Substitutions in a nanobody designed against 7,8-dihydroneopterin aldolase

The target was 7,8-dihydroneopterin aldolase from Pseudomonadota: MDIVYIRGLKIPCTIGVWEWERRIKQTVIVDLEMATDVRSAAKRDRLDDALDYKAVATRVTEYVGSSEFKLVETLAENVAHTVLGEFKVSWVRVRINKRGALRGATDVGVVIERQAKS

The starting nanobody, numbered sequentially rather than by an antibody scheme: EVQLVESGGGVVQPGGSLRLSCAASGFTLSDGNNYWYRQAAGIERELIASINPYGYPNYVDSVKGRFTISRDNSENTMYLQMNSLRAEDTGLYYCARFLPSKGRPYVLELYWGQGTLVTVSS

In silico complex, binder last:
């Protein structure tokens, strides 16, 4: 399975269950892995045949930045739905990193995998 | 049973307006992202607008500024207000939602209805 990936998207958003979290933006780090047909794009060396990862990154940044989810799990689920629903991507892995949410840890977050029914 | 029913299509002149409706049953619109797609003859369906659980919309460039997506949560109905219509807007319009497949919770299935036809001609 060929994968295109985007790592380290830093996006300020409202996230968390506590009242103080509802009133501020916290930066989450989003990583994406997406199934794509790399071989077809490479065969003709054409942008039209490749997944537009810039468009994906732009859209995910907008989506996360305007979101107000309480749980990183819910955010991750909805990012996966956005990628699968708005791009020609059949499988996506989404990592959401909420740095500073756990004392003593470098980071804490969630990783999910979702696929679109073929 | 999941159902999506589009309505409000018709024939209009260039520059005209139409309002499309999408009545949803079997799921709650505000629990996820919902979409409008359109399909011109001989072309794959293309995404044109989305609305997230909080009511924030997103549009493709070709409709931005002319189309407005909205949602009435009490009626579980989504709308697409289309203004300044052009001939290239002609097509079959679908509302759509990804939901988990029965028995396969990590596999998402796209649901949509029969569509509503919009024809823009002089």
């Amino acid at each position: 399975m060929d994968i295109v990936y985007i790592r380290g998207l830093k996006i300020p958003c409202t996230i968390g269950v506590w009242e103080w979290e509802r009133r501020i933006k916290q930066t989450v780090i989003v990583d994406l892995e997406m199934a794509t047909d790399v071989r077809s794009a490479a065969k003709r060396d054409r942008l039209d045949d490749a997944l537009d990862y810039k468009a994906v990154a732009t859209r995910v940044t907008e989506y996360v930045g305007s979101s107000e989810f309480k749980l990183v799990e819910t955010l991750a689920e909805n990012v996966a739905h956005t990628v699968l629903g708005e791009f020609k991507v059949s499988w996506v892995r989404v990592r959401i990193n909420k740095r500073g949410a756990l004392r003593g840890a470098t980071d804490v977050g969630v990783v999910i995998e979702r696929q679109a029914k073929s | 049973e999941v159902q999506l029913v589009e309505s409000g299509g018709g024939v209009v002149q260039p520059g005209g307006s139409l309002r499309l409706s999408c009545a949803a049953s079997g799921f709650t619109l505000s629990d996820g992202n919902n979409y409008w797609y359109r399909q011109a003859a001989g072309i794959e369906r293309e995404l044109i607008a989305s609305i997230n659980p909080y009511g924030y919309p997103n549009y493709v460039d070709s409709v931005k500024g002319r189309f407005t997506i909205s949602r009435d949560n009490s009626e579980n109905t989504m709308y697409l207000q289309m203004n300044s219509l052009r001939a290239e807007d002609t097509g079959l319009y679908y509302c759509a939602r990804f939901l988990p497949s029965k028995g396969r919770p990590y596999v998402l299935e796209l649901y949509w209805g029969q569509g509503t036809l919009v024809t823009v001609s002089s």

Every structure and every effect on binding described here came from computation, and none from an experiment.

1. V107L lengthened a CDR3 valine that lay against the target's Gln115 and Lys117. The substitution was predicted to leave the nanobody a far weaker binder, so the starting sequence remained the working design. The variant could not be placed reliably on the target, leaving no contacts to interpret. Valine favors an extended backbone, and may have helped its neighbors form their main-chain hydrogen bonds to the target.

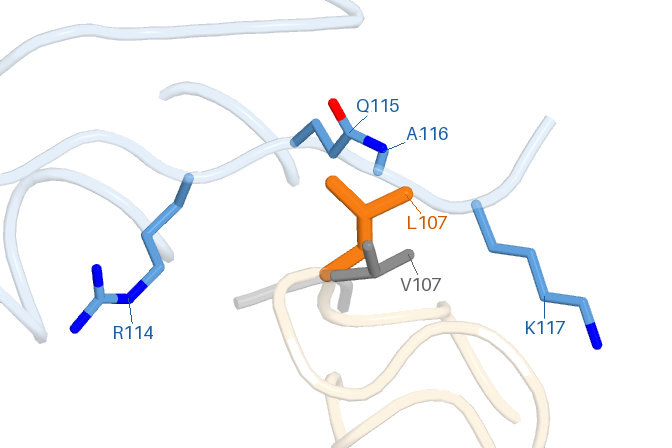
V107L laid onto the earlier design's pose, with the old side chain gray, the new one orange and target residues Arg114 to Lys117 blue. Each close-up shows one of several predicted models, with close polar atoms joined by dashes; the text counts only contacts that most of the models share.

2. G32T+Y54E changed CDR1 Gly32, which grazed the target's Asn78, and CDR2 Tyr54, which rested on target Glu68 and Phe69 and hydrogen-bonded to the Glu68 backbone. Compared with the working design, the pair was predicted to reduce affinity sharply, and was dropped. No dependable model of the complex emerged, and this variant could not show which substitution was responsible.

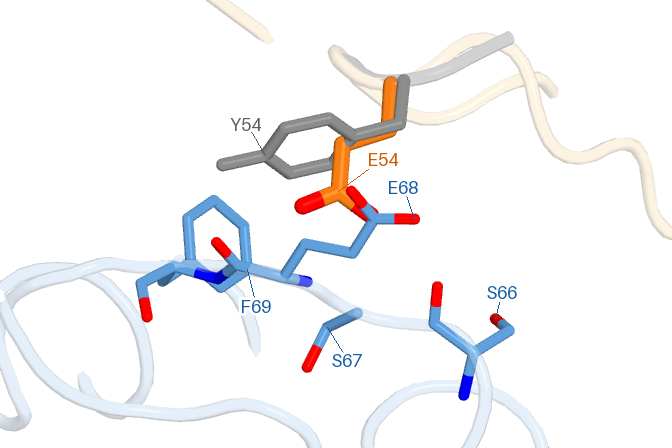
Y54E laid onto the earlier design's pose, beside target residues Ser66 to Phe69.

3. N58Y+Y106S replaced CDR2 Asn58, which touched the target's Arg59, and CDR3 Tyr106, which leaned on target Arg114 and paired its backbone with Gln115. In predicted binding the variant was improved, and it became the working design. Tyr58 lay against Arg59, while Ser106 kept the backbone bond but let go of Arg114. Elsewhere, the binder's Asn33 bonded to the backbone of target Asn78, Tyr35 moved its hydrogen bond from target Glu86 to the His81 backbone, and Phe98 reached His81. An aromatic ring offers arginine a broad surface, a plausible source of the gain, though the pair alone could not establish that.

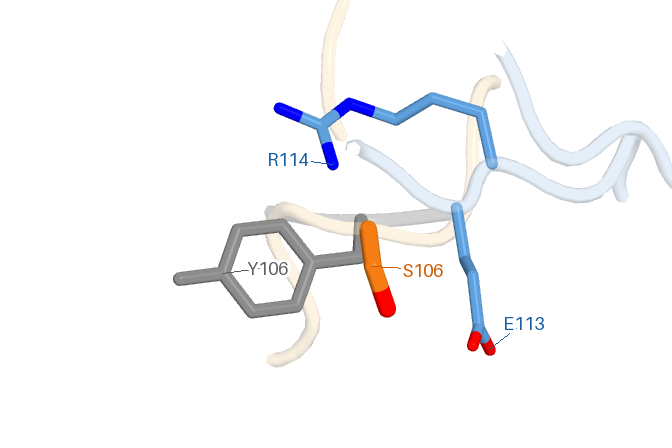
Y106S beside the target's Glu113 and Arg114.

4. S106D put a carboxylate on the new serine, whose only contact was the backbone bond to target Gln115. Carrying it, the nanobody was expected to bind like the working design, and serine stayed. Asp106 kept that bond and formed no salt bridge with the target's nearby Arg114, suggesting that the main chain did the work here.

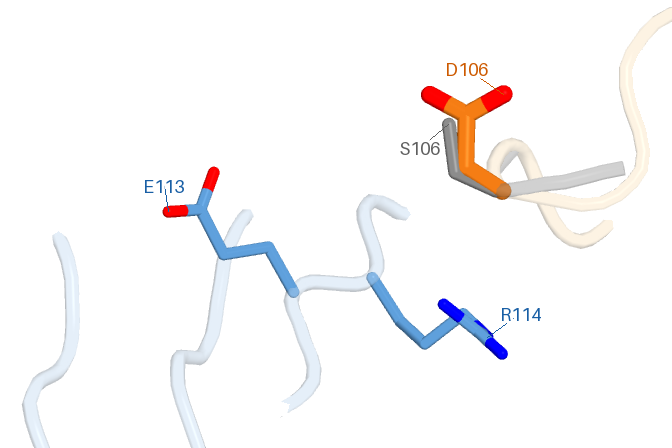
S106D with target residues Glu113 and Arg114.

5. F98L removed a CDR3 ring that sat against the target's His81, Leu84, Gly85 and Ala116. The substitution left the nanobody a stronger predicted binder and was carried forward. Leu98 retained the three helix residues but no longer reached Ala116. Since a contact was lost, the likely advantage lay in fit, with a smaller hydrophobic side chain settling more easily against the helix.

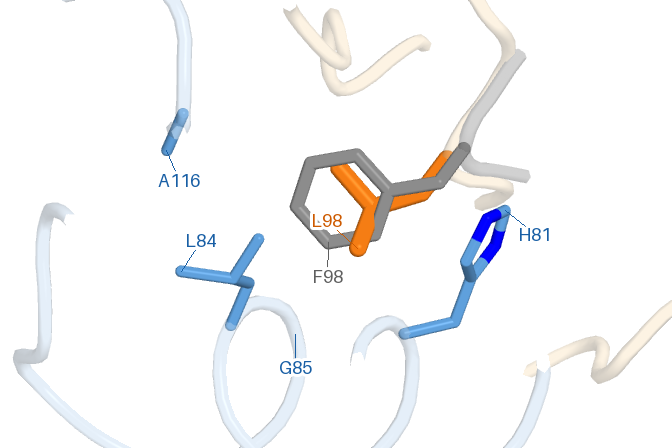
F98L among the target's His81, Leu84, Gly85 and Ala116.

6. Y54E, now on its own, replaced the tyrosine lying on target Glu68 and Phe69. Relative to the working design, it was predicted to preserve affinity, and was not adopted. Glu54 touched target Ser67, Glu68 and Phe69 and hydrogen-bonded to the backbone of the latter two, perhaps compensating for the lost ring. This cast suspicion on G32T in variant 2, although the surrounding sequence had since changed.

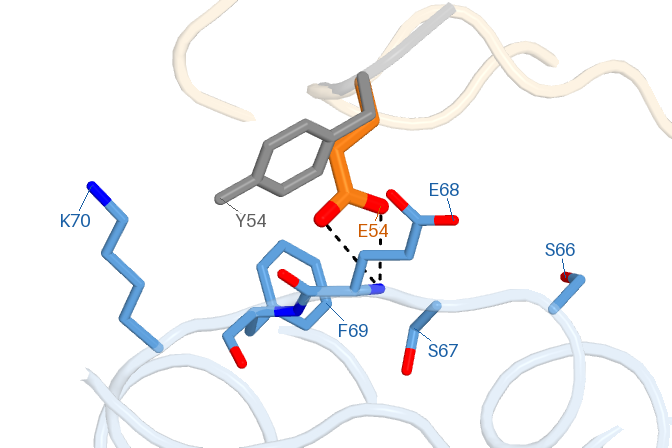
Y54E against target residues Ser66 to Lys70.

7. Y54F took only the hydroxyl from that same tyrosine beside target Glu68 and Phe69. Computed binding improved, and Phe54 entered the working design. The ring kept both contacts and added the target's Ser67. Glutamate had also reached Ser67 without benefit, so the gain probably reflected how a wholly nonpolar ring seated on this loop.

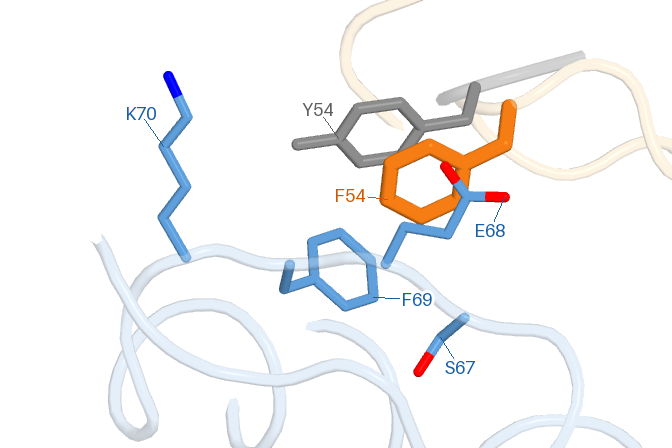
Y54F beside the target's Ser67, Glu68, Phe69 and Lys70.

8. F54S+L98W shrank the binder's ring on target Ser67 to Phe69 and enlarged its leucine, which by then touched target His81 and Leu84. With both substitutions, the nanobody was predicted to bind far worse than the working design, and neither was kept. Ser54 only brushed Glu68, and the binder's Tyr56 lost its hydrogen bond to that residue. Trp98 met target Leu84, Gly85 and Ala116 but left His81. Lost packing on the loop, excess bulk at the helix, or both could have been responsible.

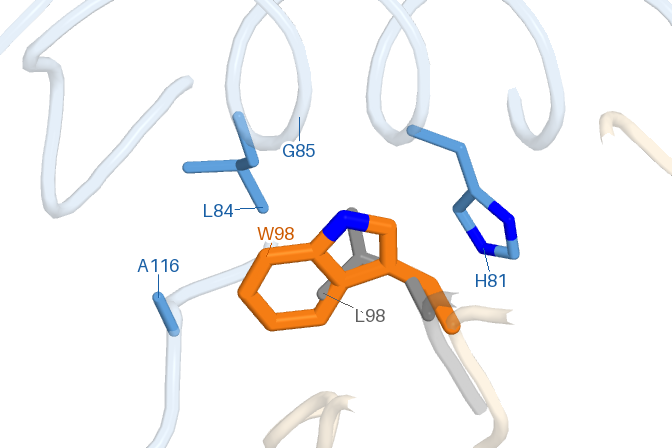
L98W with target residues His81, Leu84, Gly85 and Ala116.

9. N33L replaced a CDR1 asparagine that hydrogen-bonded to the target's Tyr63 and Thr82 and also rested against Tyr63. It left the nanobody a much weaker binder in the calculation, and was discarded. Leu33 touched both residues but could bond to neither. Covering their hydroxyls without supplying a polar partner was the likely cost.

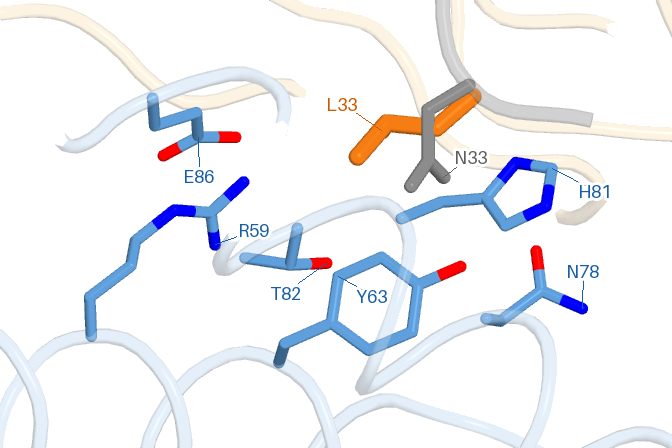
N33L among target residues including Tyr63, Asn78 and Thr82.

10. S101D placed an acid where a CDR3 serine had scarcely reached the target's Lys117. Against the working design, it was predicted to hold affinity about level, so Ser101 remained. Asp101 did form a salt bridge with Lys117. That lysine already had a partner in the binder's Glu109, and a second charge may have gained no more than it cost in shed water.

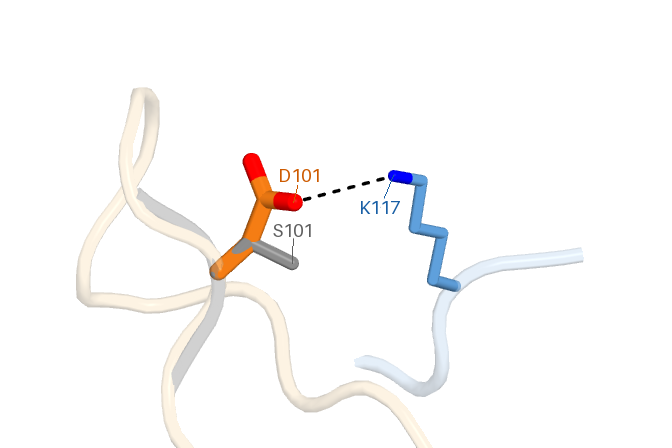
S101D next to the target's Lys117.

11. N33H put a larger polar group in place of the asparagine bonded to target Tyr63 and Thr82. In modelled binding the variant was severely impaired, and Asn33 was retained. His33 nevertheless kept both hydrogen bonds and added one to target Asn78. The binder's Ser50 gained a bond to target Glu86, while its Tyr56 lost the one to Glu68. These contacts did not explain so large a loss, though with N33L the result suggested a site sensitive to both size and polarity.

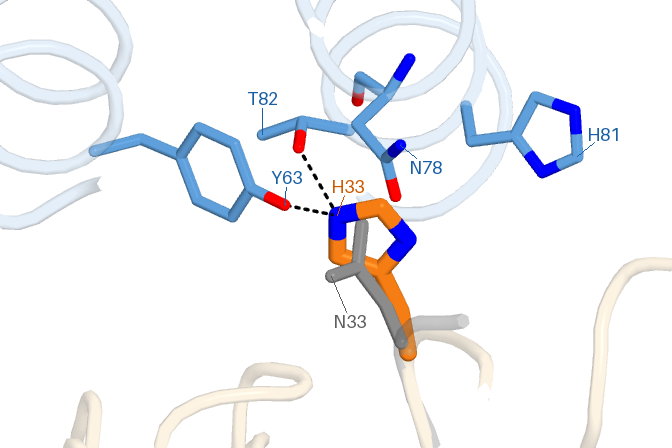
N33H with the target's Tyr63, Asn78, His81 and Thr82.

12. F54N+L98N introduced amides where the binder's phenylalanine had covered target Ser67 to Phe69 and its leucine had met His81 and Leu84. Carrying the pair, the nanobody was expected to bind worse than the working design, which stood. Asn54 touched only Glu68, Asn98 exchanged packing for a hydrogen bond to the His81 backbone, and the binder's Tyr56 again lost its bond to Glu68. The new polar contact apparently did not repay the lost nonpolar surface, but the cost could not be divided between the sites.

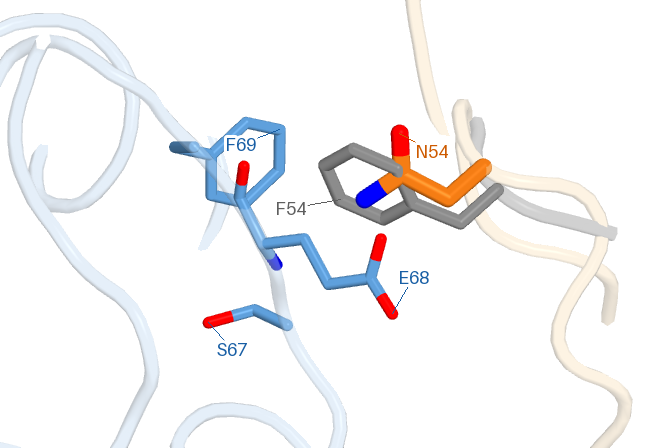
F54N beside target residues Ser67, Glu68 and Phe69.

13. F54A+P105S cut back the ring on target Ser67 to Phe69 and replaced a CDR3 proline that just skimmed target Arg114. Together they were predicted to leave the nanobody a weaker binder, and were set aside. Ala54 reached only Glu68, and Ser105 made no lasting contact with the target. Losing the ring was a plausible cause, although removing proline might also have loosened CDR3.

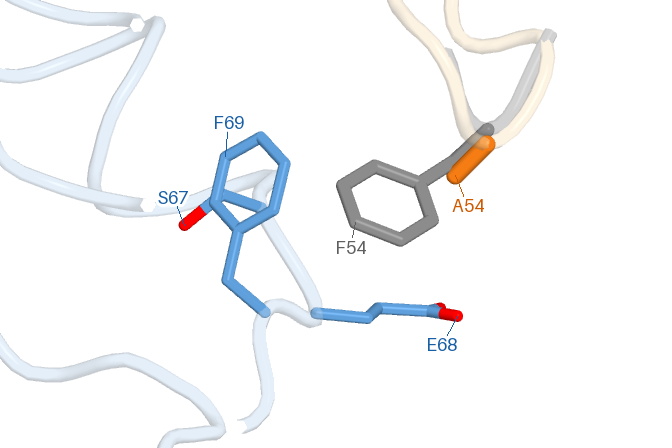
F54A with the target's Ser67, Glu68 and Phe69.

14. S106Y restored the original tyrosine where serine made just the backbone bond to target Gln115. Compared with the working design, it was predicted to maintain affinity, and serine was kept. Tyr106 held that bond and regained target Arg114, and the binder's Tyr35 recovered its hydrogen bond to target Glu86. Because the reversal made so little difference, N58Y was the likelier source of the gain in variant 3.

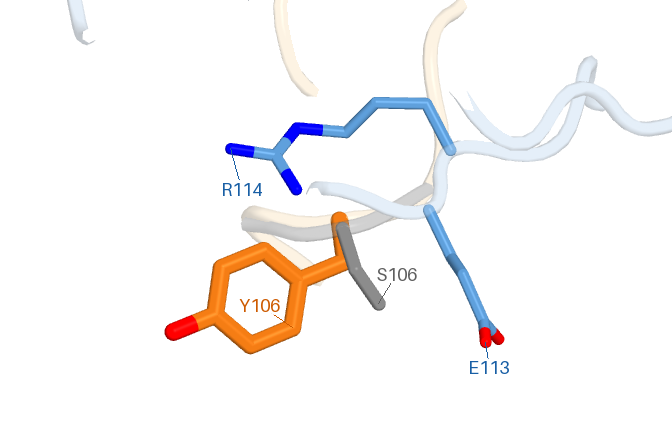
S106Y beside target residues Glu113 and Arg114.

15. L108I moved the branch point of a CDR3 leucine that nestled against target His81, Leu84 and Arg114 and paired its backbone with Gln115 and Lys117. Predicted binding was essentially unchanged, and leucine stayed. Ile108 reproduced all these contacts, suggesting room for either isomer.

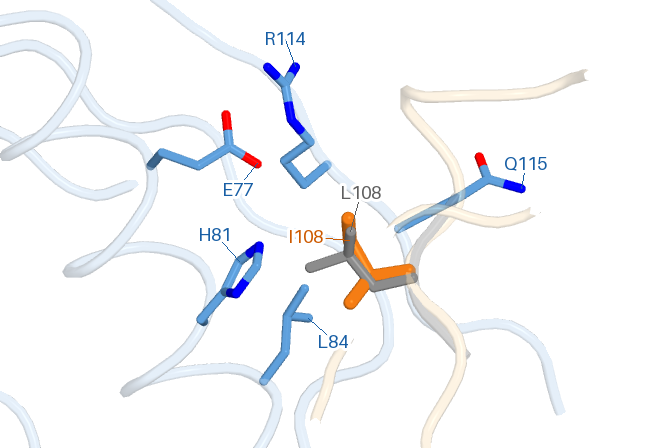
L108I among target residues including His81, Leu84, Arg114 and Gln115.

16. L98G removed the binder's side chain that lay on target His81 and Leu84. With glycine there, the nanobody was computed to bind far worse than the working design, so Leu98 remained. No trustworthy bound arrangement was found. Glycine presumably left a gap against the helix, and may also have made the base of CDR3 too flexible.

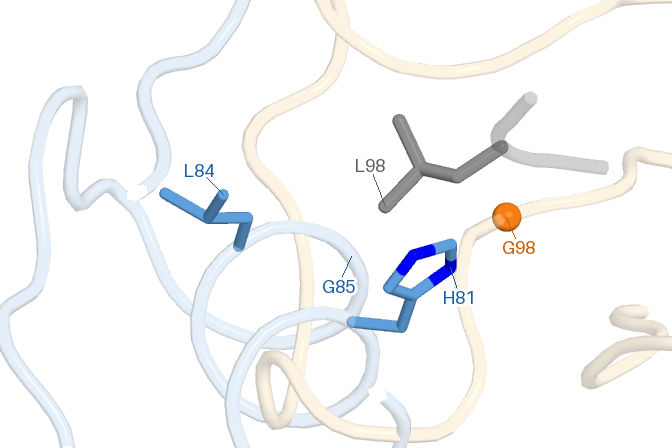
L98G laid onto the earlier design's pose, with the target's His81, Leu84 and Gly85.

17. S101L put a hydrophobic side chain in place of the serine at the fringe of target Lys117. It left the nanobody a roughly equal binder by prediction, and was not taken up. Leu101 lay against the lysine, but as neither this contact nor the aspartate's salt bridge helped, the position appeared peripheral.

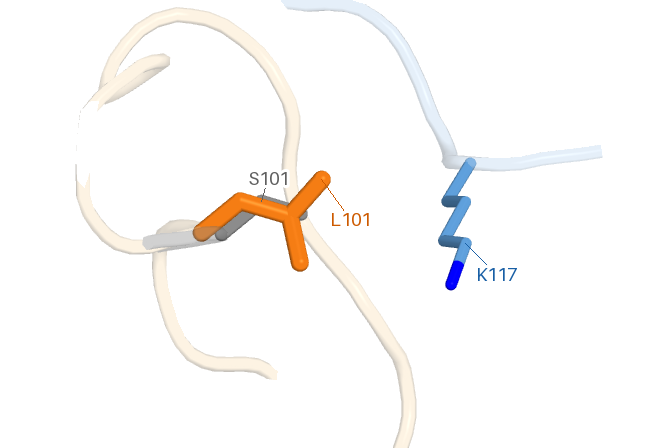
S101L beside target residue Lys117.

The best design was variant 7, which carried Y54F+N58Y+F98L+Y106S and was predicted to bind far better than the starting nanobody, through a confidently modelled interface: EVQLVESGGGVVQPGGSLRLSCAASGFTLSDGNNYWYRQAAGIERELIASINPFGYPYYVDSVKGRFTISRDNSENTMYLQMNSLRAEDTGLYYCARLLPSKGRPSVLELYWGQGTLVTVSS

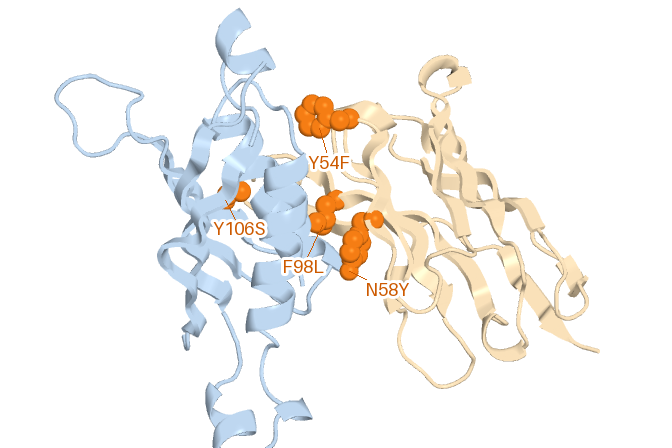
The whole final complex, with the target pale blue, the binder pale orange and the side chains that differ from the start as orange spheres.

Against this target, the predictions favored well-fitted side chains over additional contacts. On the binder, that meant leucine at 98 against target His81 and Leu84, phenylalanine at 54 on the target's Ser67 to Phe69 loop, a compact asparagine at 33 bonding to target Tyr63 and Thr82, and probably tyrosine at 58 against target Arg59. They also favored keeping the CDR3 backbone paired with target Gln115 and Lys117, with valine at 107 and leucine or isoleucine at 108. Binder positions 101 and 106 tolerated everything tried.

The predictions argued against leucine or histidine at binder position 33, glycine at 98 and leucine at 107. Serine, asparagine or alanine at 54, tryptophan or asparagine at 98, G32T and P105S appeared only in pairs that fared worse, so the case against each of them was less certain.